A cysteine sits at the heart of this site, the first of the pair in the Cys-x-x-Cys motif that is the hallmark of thioredoxins. The target is a thioredoxin family protein from Mycoplasmatota, and the binder is a 125-residue nanobody.

Target sequence: MSTKIKETTKSGIFPAITNDKQALVVFHQKNCGACIMLEPVLEKLVEKKDVVVYKVDIHNDMEYTREVGIQGTPTILVYEFGKLVNTLVGYRSLDQLLKAL

Starting nanobody: QVQLVESGGGLVQAGGSLRLSCAASGSTDNIGLIGWYRQAPGKQRELVAAIVSGRIKLYADSVKGRFTISRGNAKNTVYLQMNSLSVEDTAVYYCAALREDSQKVFSNGFDLDYWGQGTQVTVSS

Here is the predicted structure of the unmutated complex.
């Protein structure tokens, strides 16, 4: 796994995310087929772009998951210097993800 | 417009082996994930193994080293070789697939675009 992709919880994201030019917060869970399909997309994304990916297992941080209002996985929050600028619900291909950044 | 048909299930003694097959037909060009889920009585459906982007193989921890997922020569057939079976592997096994352009979300993680009817695997002691 790339050093630009971090499995973490809310405390590992803030305030560190304010220093990231672009970052994704990706909510995921076990057995989620779309989450599994997204994994290699995220690996390719961080190879092509200066972006940091924070992955959050919804069962490992239920409070943060509830706070954000996550209704399903995968859910991708797009941040620029710590400011939320976009939310993507569901799987995205690499091309789709690049266009959304 | 994808149909998935499983075969190869049955009754086997503990320690034995089975090979499951999944034949995919229809508009298969845009499948981004294909693999196997299973559901034991009274339990939630769980991932067993999957092939992502046609080449990346993923396995549940409970089956690593015992199960092998592979593709057939025509790339429209996916196999699950199951070795060293135990009673804990008793379940209905489903072939399932997700389109590469799918934007589905899952509250519990297992709502994929296409599912087979399932094939029963029963492991006796």
């Amino acid at each position: 796994m790339s050093t630009k992709i971090k499995e973490t919880t809310k405390s590992g994201i803030f305030p560190a995310i304010t220093n990231d030019k672009q970052a994704l917060v990706v909510f995921h869970q076990k057995n989620c087929g779309a989450c599994i399909m997204l994994e290699p997309v995220l690996e390719k994304l961080v190879e092509k772009k200066d972006v940091v990916v924070y992955k959050v297992d919804i069962h490992n941080d239920m409070e943060y998951t509830r706070e954000v209002g996550i209704q399903g996985t995968p859910t991708i929050l797009v941040y620029e210097f710590g400011k939320l600028v976009n939310t993507l619900v569901g799987y995205r291909s690499l091309d789709q993800l690049l266009k959304a950044l | 417009q994808v149909q998935l048909v499983e075969s190869g299930g049955g009754l086997v003694q503990a320690g034995g082996s089975l090979r499951l097959s999944c034949a995919a037909s229809g508009s298969t060009d845009n499948i981004g994930l294909i693999g196997w889920y299973r559901q034991a009585p009274g339990k939630q459906r769980e991932l067993v193994a999957a092939i992502v982007s046609g080449r990346i193989k993923l396995y549940a921890d409970s089956v690593k080293g015992r199960f092998t997922i592979s593709r057939g020569n025509a790339k429209n057939t996916v196999y699950l070789q199951m070795n060293s079976l135990s009673v804990e592997d008793t379940a209905v096994y489903y072939c399932a697939a997700l389109r590469e352009d799918s934007q589905k979300v899952f509250s519990n993680g297992f709502d994929l675009d296409y599912w087979g009817q399932g094939t029963q695997v029963t492991v006796s002691s």

Residues are numbered sequentially along each chain, not by an antibody scheme. All structures and outcomes here are a model's predictions, unverified by experiment.

That cysteine, the target's Cys32, lies just before a helix bearing Gly33, Ala34, Ile36, Met37 and Pro40. The starting nanobody covers this helix with hydrophobic side chains from all three CDRs. Its framework hydrogen-bonds to target Asn31, while CDR3 reaches across to target Gly72, Thr73 and Val89. Each variant is built on the best design so far, called the template.

## Variant 1: V52Y

If V52Y is applied to the binder, predicted binding goes down. Val52, in CDR2, rests against the target's Met37 and Pro40. With tyrosine, the model cannot place the binder reliably, perhaps because the ring needs more room than the helix leaves. Valine stays.

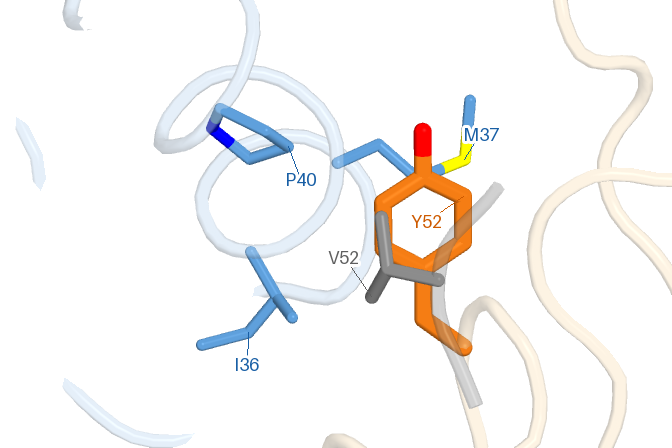
V52Y beside target Ile36, Met37 and Pro40, with the old side chain gray, the new one orange and target residues blue. In every panel, a dashed line is a polar contact in that particular model; only those that persist from model to model count as bonds in the text.

## Variant 2: V105I and L112K

Once V105I and L112K are introduced, the modelled interaction weakens sharply. Both lie in CDR3, where Val105 nestles against target Gly72, Thr73 and Val89, and Leu112 grazes Gly33. No dependable complex emerges, so the extra bulk, the new charge or both could be responsible. Neither is kept.

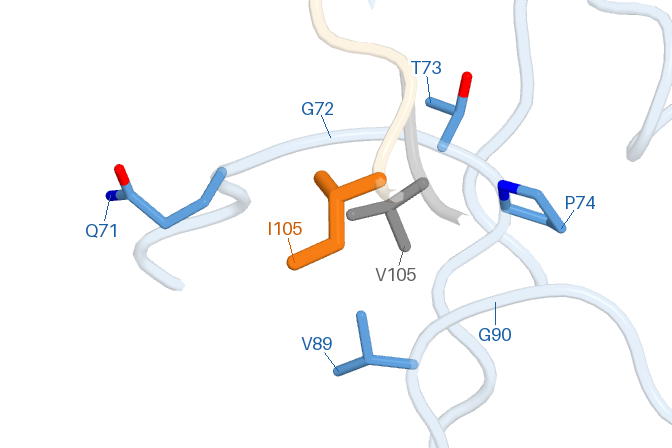
V105I near target Gly72, Thr73 and Val89.

## Variant 3: R99Q

R99Q versus the template: equivalent in predicted binding. Arginine and glutamine both just brush target Met37 from CDR3, suggesting that the charge adds little. The template keeps arginine.

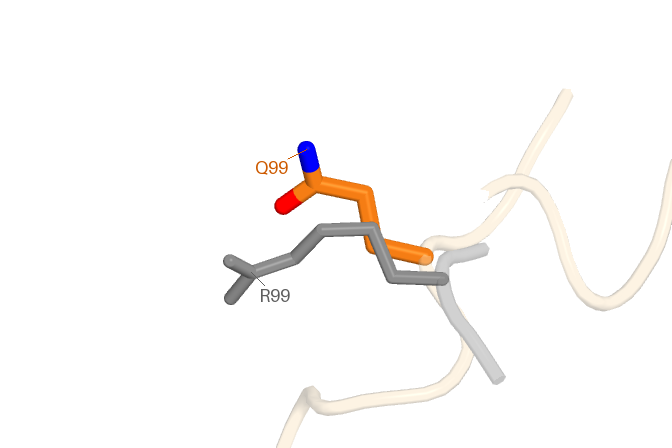
R99Q, with no target residue close enough to draw.

## Variant 4: F106S

The prediction places F106S above the template. Phe106, in CDR3, leans on target Cys32 and makes a backbone-to-backbone hydrogen bond with Thr73. Serine keeps the bond but gives up the packing, and binder Val52 loses its contact with Pro40. Lost contacts alone do not explain a gain, though a polar side chain may suit this spot better than an aromatic ring. F106S is carried forward.

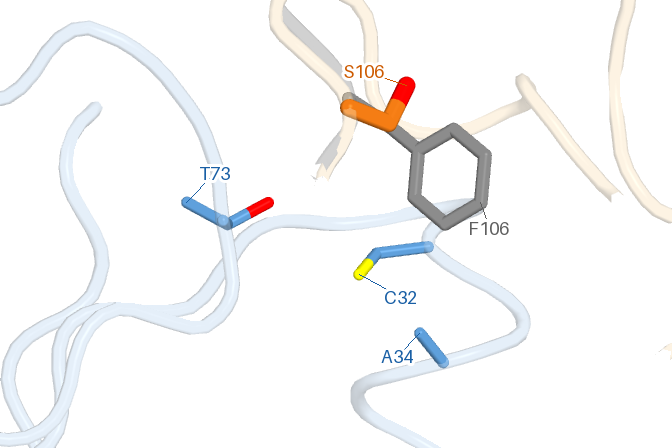
F106S beside target Cys32, Ala34 and Thr73.

## Variant 5: Q103T

For Q103T, the computed verdict is an equivalent binder. Gln103, in CDR3, lies against target Arg92, whereas the shorter threonine only skims the stretch from Val89 to Arg92. That packing seems dispensable, but the template is unchanged.

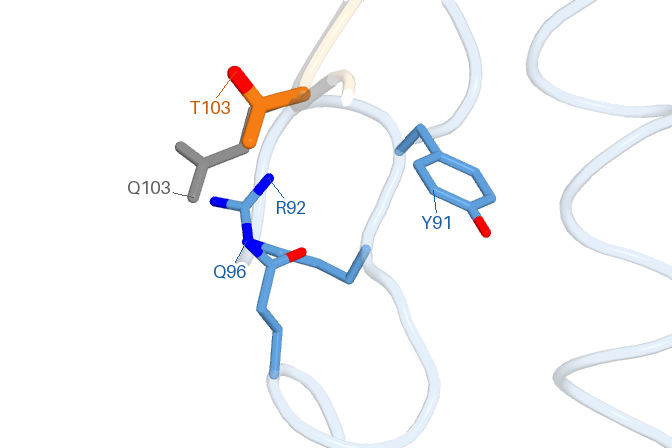
Q103T near target Tyr91, Arg92 and Gln96.

## Variant 6: S107Q

The S107Q variant roughly keeps its predicted affinity. This CDR3 position hydrogen-bonds to target Gln29 through its backbone, which glutamine supplies just as serine does. Serine remains.

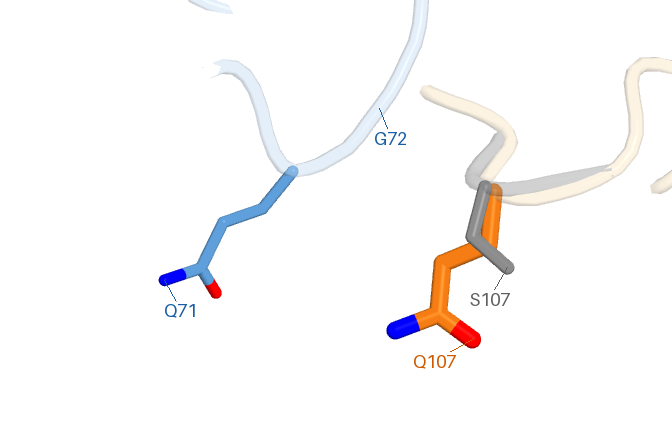
S107Q beside target Gln71 and Gly72.

## Variant 7: K104V

If K104V is applied, predicted binding stays about flat. The main-chain hydrogen bond between this CDR3 residue and target Tyr91 survives, which probably explains why trading a long, charged side chain for a short, hydrophobic one matters so little. The mutation is not adopted.

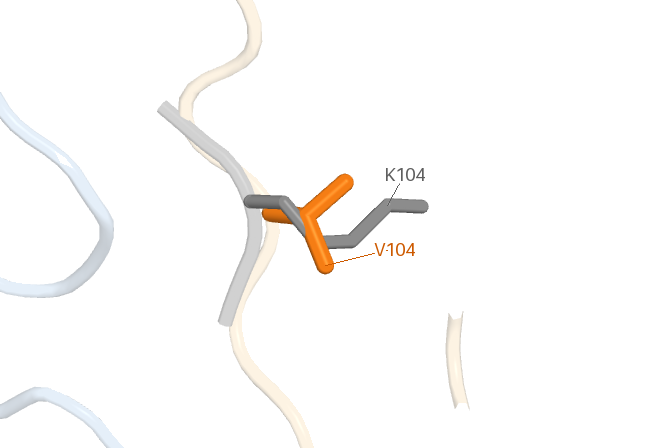
K104V, with no target residue within drawing range.

## Variant 8: F110P

Once F110P is introduced, the modelled interaction strengthens. Both residues make only glancing contact with target Asn31, and the changes appear elsewhere. Binder Leu98 now meets Gly33, and Ser106 meets Cys32. Meanwhile, binder Tyr37 loses its hydrogen bond to Gly33, and Leu58 and Gln103 ease off Ile36 and Arg92, respectively. Proline restricts the backbone and may settle CDR3 into a more favorable shape. F110P joins the template.

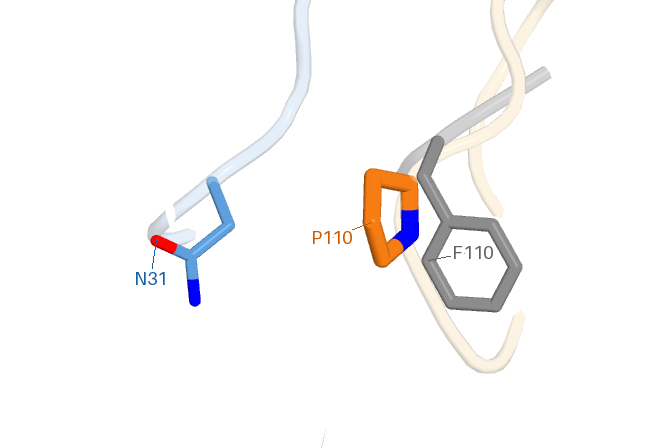
F110P next to target Asn31.

## Variant 9: L33Q

L33Q versus the template: far weaker in the prediction. Leu33, in CDR1, covers the target's Gly33, Ile36 and Met37, and with glutamine the model finds no convincing arrangement. A polar amide is probably costly to bury against this greasy patch. Leucine stays.

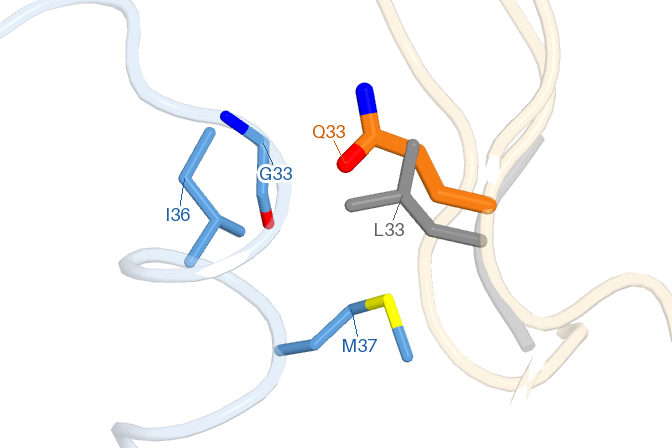
L33Q facing target Gly33, Ile36 and Met37.

## Variant 10: L33P

The model places L33P below the template. The binder shifts, and proline touches target Met37 and Tyr91, leaving Gly33 and Ile36. Binder Ala50 picks up Met37, and Ser53 reaches Tyr91 and Ser93, but framework Tyr37 and Leu47 lose their hydrogen bonds with Asn31. The new contacts apparently cannot replace the fit that leucine supports, and the mutation is dropped.

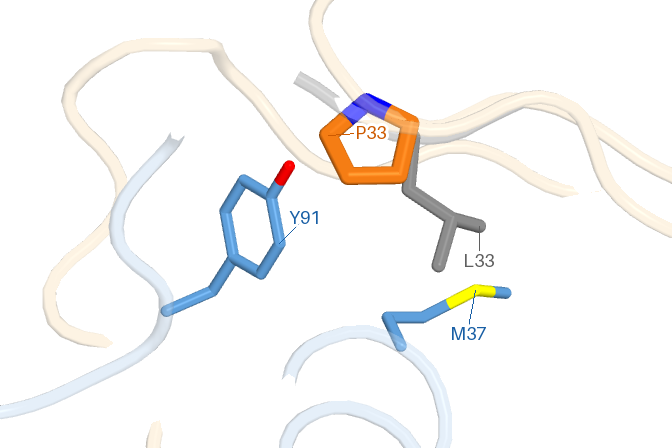
L33P near target Met37 and Tyr91, with the old binder laid onto the new pose.

## Variant 11: V105R

For V105R, the computed verdict is a severely impaired binder. In this template, Val105 sits against target Gly72 and Thr73. Arginine trades Thr73 for Val89, and added hydrogen bonds from binder Tyr37 to Gly33 and Lys104 to Tyr91 do not compensate. This surface seems to prefer a compact, uncharged side chain. Valine is retained.

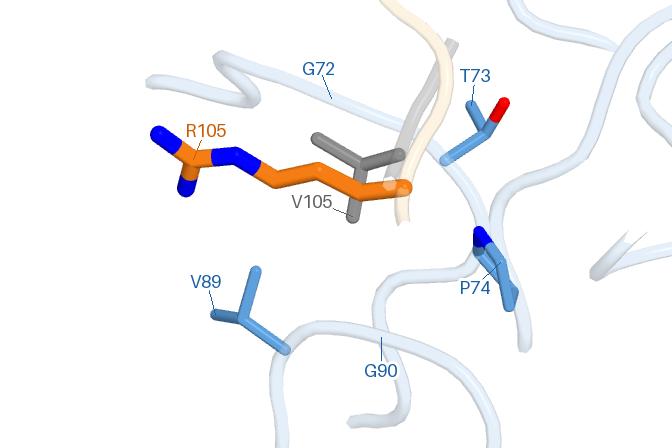
V105R among target Gly72, Thr73, Pro74, Val89 and Gly90.

## Variant 12: V52W and R99Y

The variant with V52W and R99Y loses much of its predicted affinity. Binder Val52 presses on target Met37, which Arg99 only brushes, and the double mutant has no reliable placement. Crowding by tryptophan would echo V52Y, but the two effects cannot be separated. Both mutations are left behind.

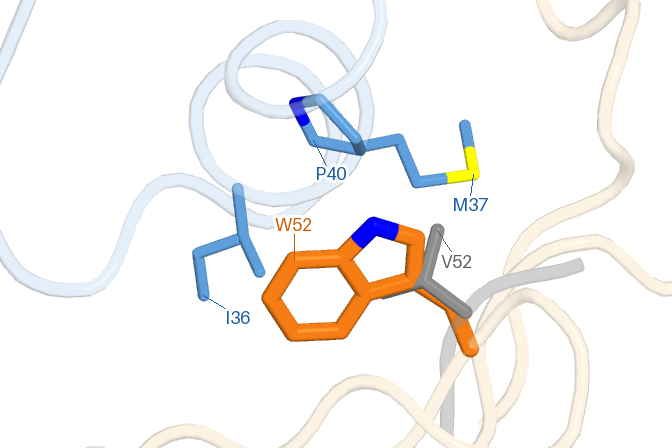
V52W beside target Ile36, Met37 and Pro40.

## Variant 13: S106T

If S106T is applied, expected binding stays about the same. Threonine preserves serine's backbone hydrogen bonds to target Gln29 and Thr73 and its contact with Cys32. One methyl group larger, it also packs against Gln29, without clear benefit. Serine stays.

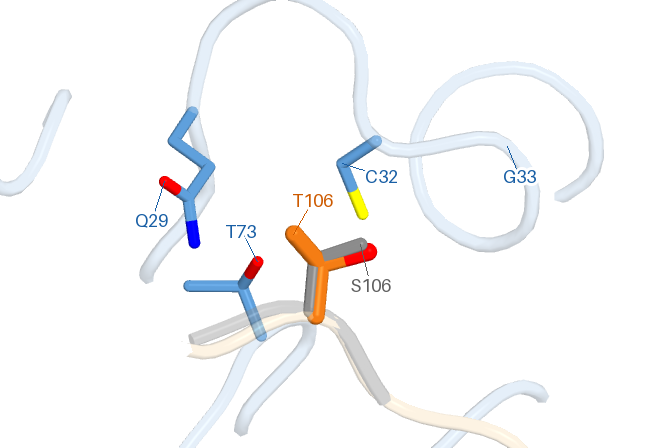
S106T with target Gln29, Cys32, Gly33 and Thr73.

## Variant 14: S106E

Once S106E is introduced, the predicted interaction persists at similar strength. Glutamate retains serine's contacts and adds a hydrogen bond to the backbone of target Gly33. Since this longer residue fits, smallness alone is unlikely to explain serine's advantage over phenylalanine. The template is unchanged.

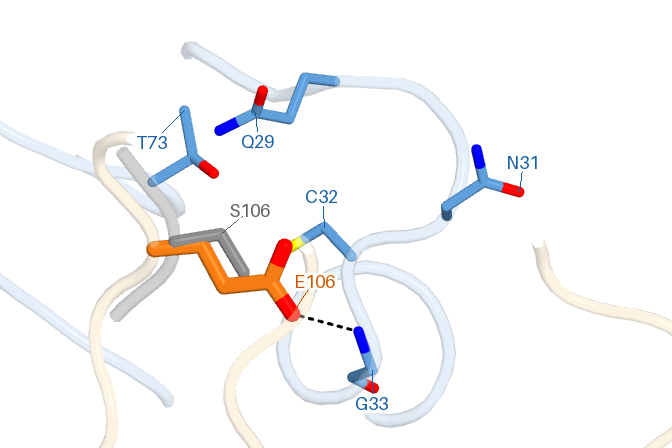
S106E with target Gln29, Cys32, Gly33 and Thr73.

## Variant 15: L58N and E100D

L58N with E100D versus the template: stronger predicted binding. In CDR2, Leu58 only grazes target Ile36, while asparagine settles against it, and binder Val52 now reaches Ile36 too. In CDR3, aspartate keeps glutamate's faint contacts with target Met37 and Tyr91. Closer packing around Ile36 is a plausible cause, but neither mutation is tested alone. Both are carried forward.

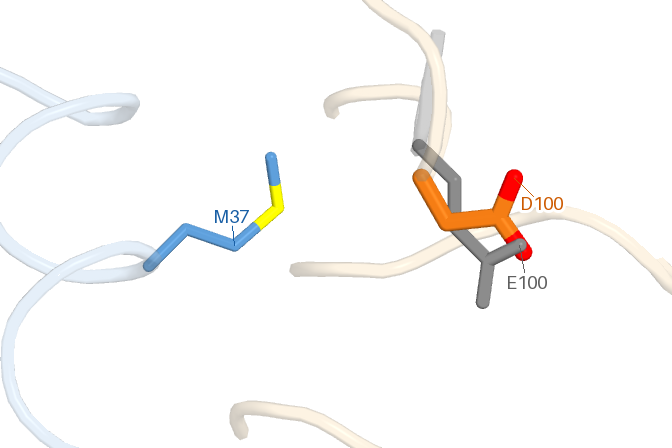
E100D near target Met37.

## Variant 16: S106P and P110Q

The prediction places S106P with P110Q far below the template. The binder shifts, and Pro106 keeps a backbone bond with target Thr73 but loses Gln29 and Cys32. Binder Val105 also slips off Thr73, while position 110 still skims Asn31. Proline has no backbone NH to donate, which may matter at 106, and removing it from 110 may loosen the loop. Neither mutation is kept.

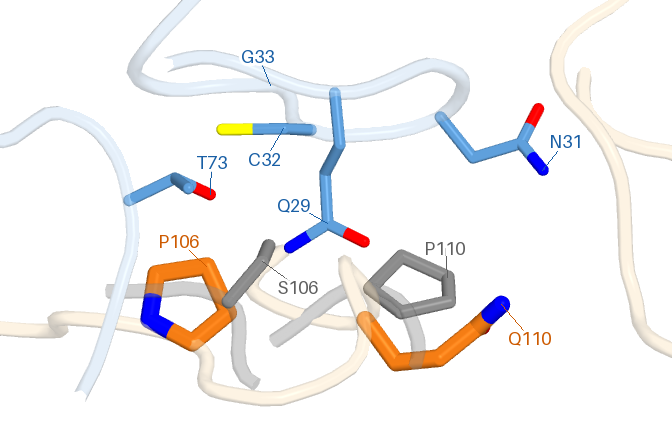
S106P and P110Q near target Gln29, Asn31, Cys32 and Thr73.

## Variant 17: N58R

For N58R, the computed verdict is an equivalent binder. Arginine maintains the contact with target Ile36 and adds a salt bridge to Glu39. The cost of pulling water away from both charges may offset their attraction. Asparagine stays.

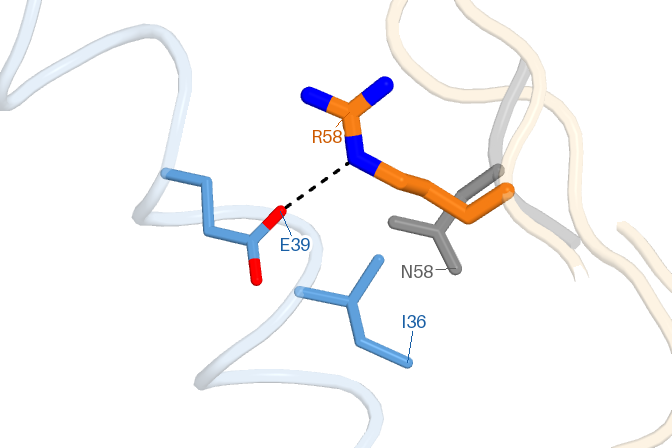
N58R beside target Ile36 and Glu39.

## What this target wants

The best design is variant 15, which carries L58N, E100D, F106S and F110P. It is predicted to bind far better than the start, with a confidently modelled interface.

Final nanobody: QVQLVESGGGLVQAGGSLRLSCAASGSTDNIGLIGWYRQAPGKQRELVAAIVSGRIKNYADSVKGRFTISRGNAKNTVYLQMNSLSVEDTAVYYCAALRDDSQKVSSNGPDLDYWGQGTQVTVSS

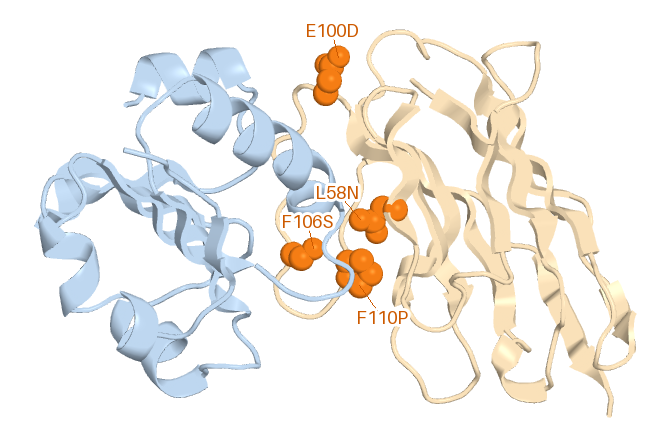
The final complex, with the target pale blue, the binder pale orange and side chains that differ from the start as orange spheres.

The predictions favor an aliphatic cover for the target's helix, supplied by binder Leu33, Val52, Ile56 and Leu98, with asparagine or arginine at 58 against Ile36. Framework Tyr37 and Leu47 hold target Asn31 through hydrogen bonds. In CDR3, they favor compact Val105 against Gly72 and Thr73, a polar residue at 106 whose backbone bonds to Gln29 and Thr73, and proline at 110. Binder positions 99, 103, 104 and 107 each tolerate the single substitution tried.

The predictions argue against glutamine or proline at binder position 33, aromatic rings at 52 or 106, and arginine at 105, and they give reason for caution with proline at 106. Overall, they favor a snug fit and intact backbone hydrogen bonds over extra polar contacts.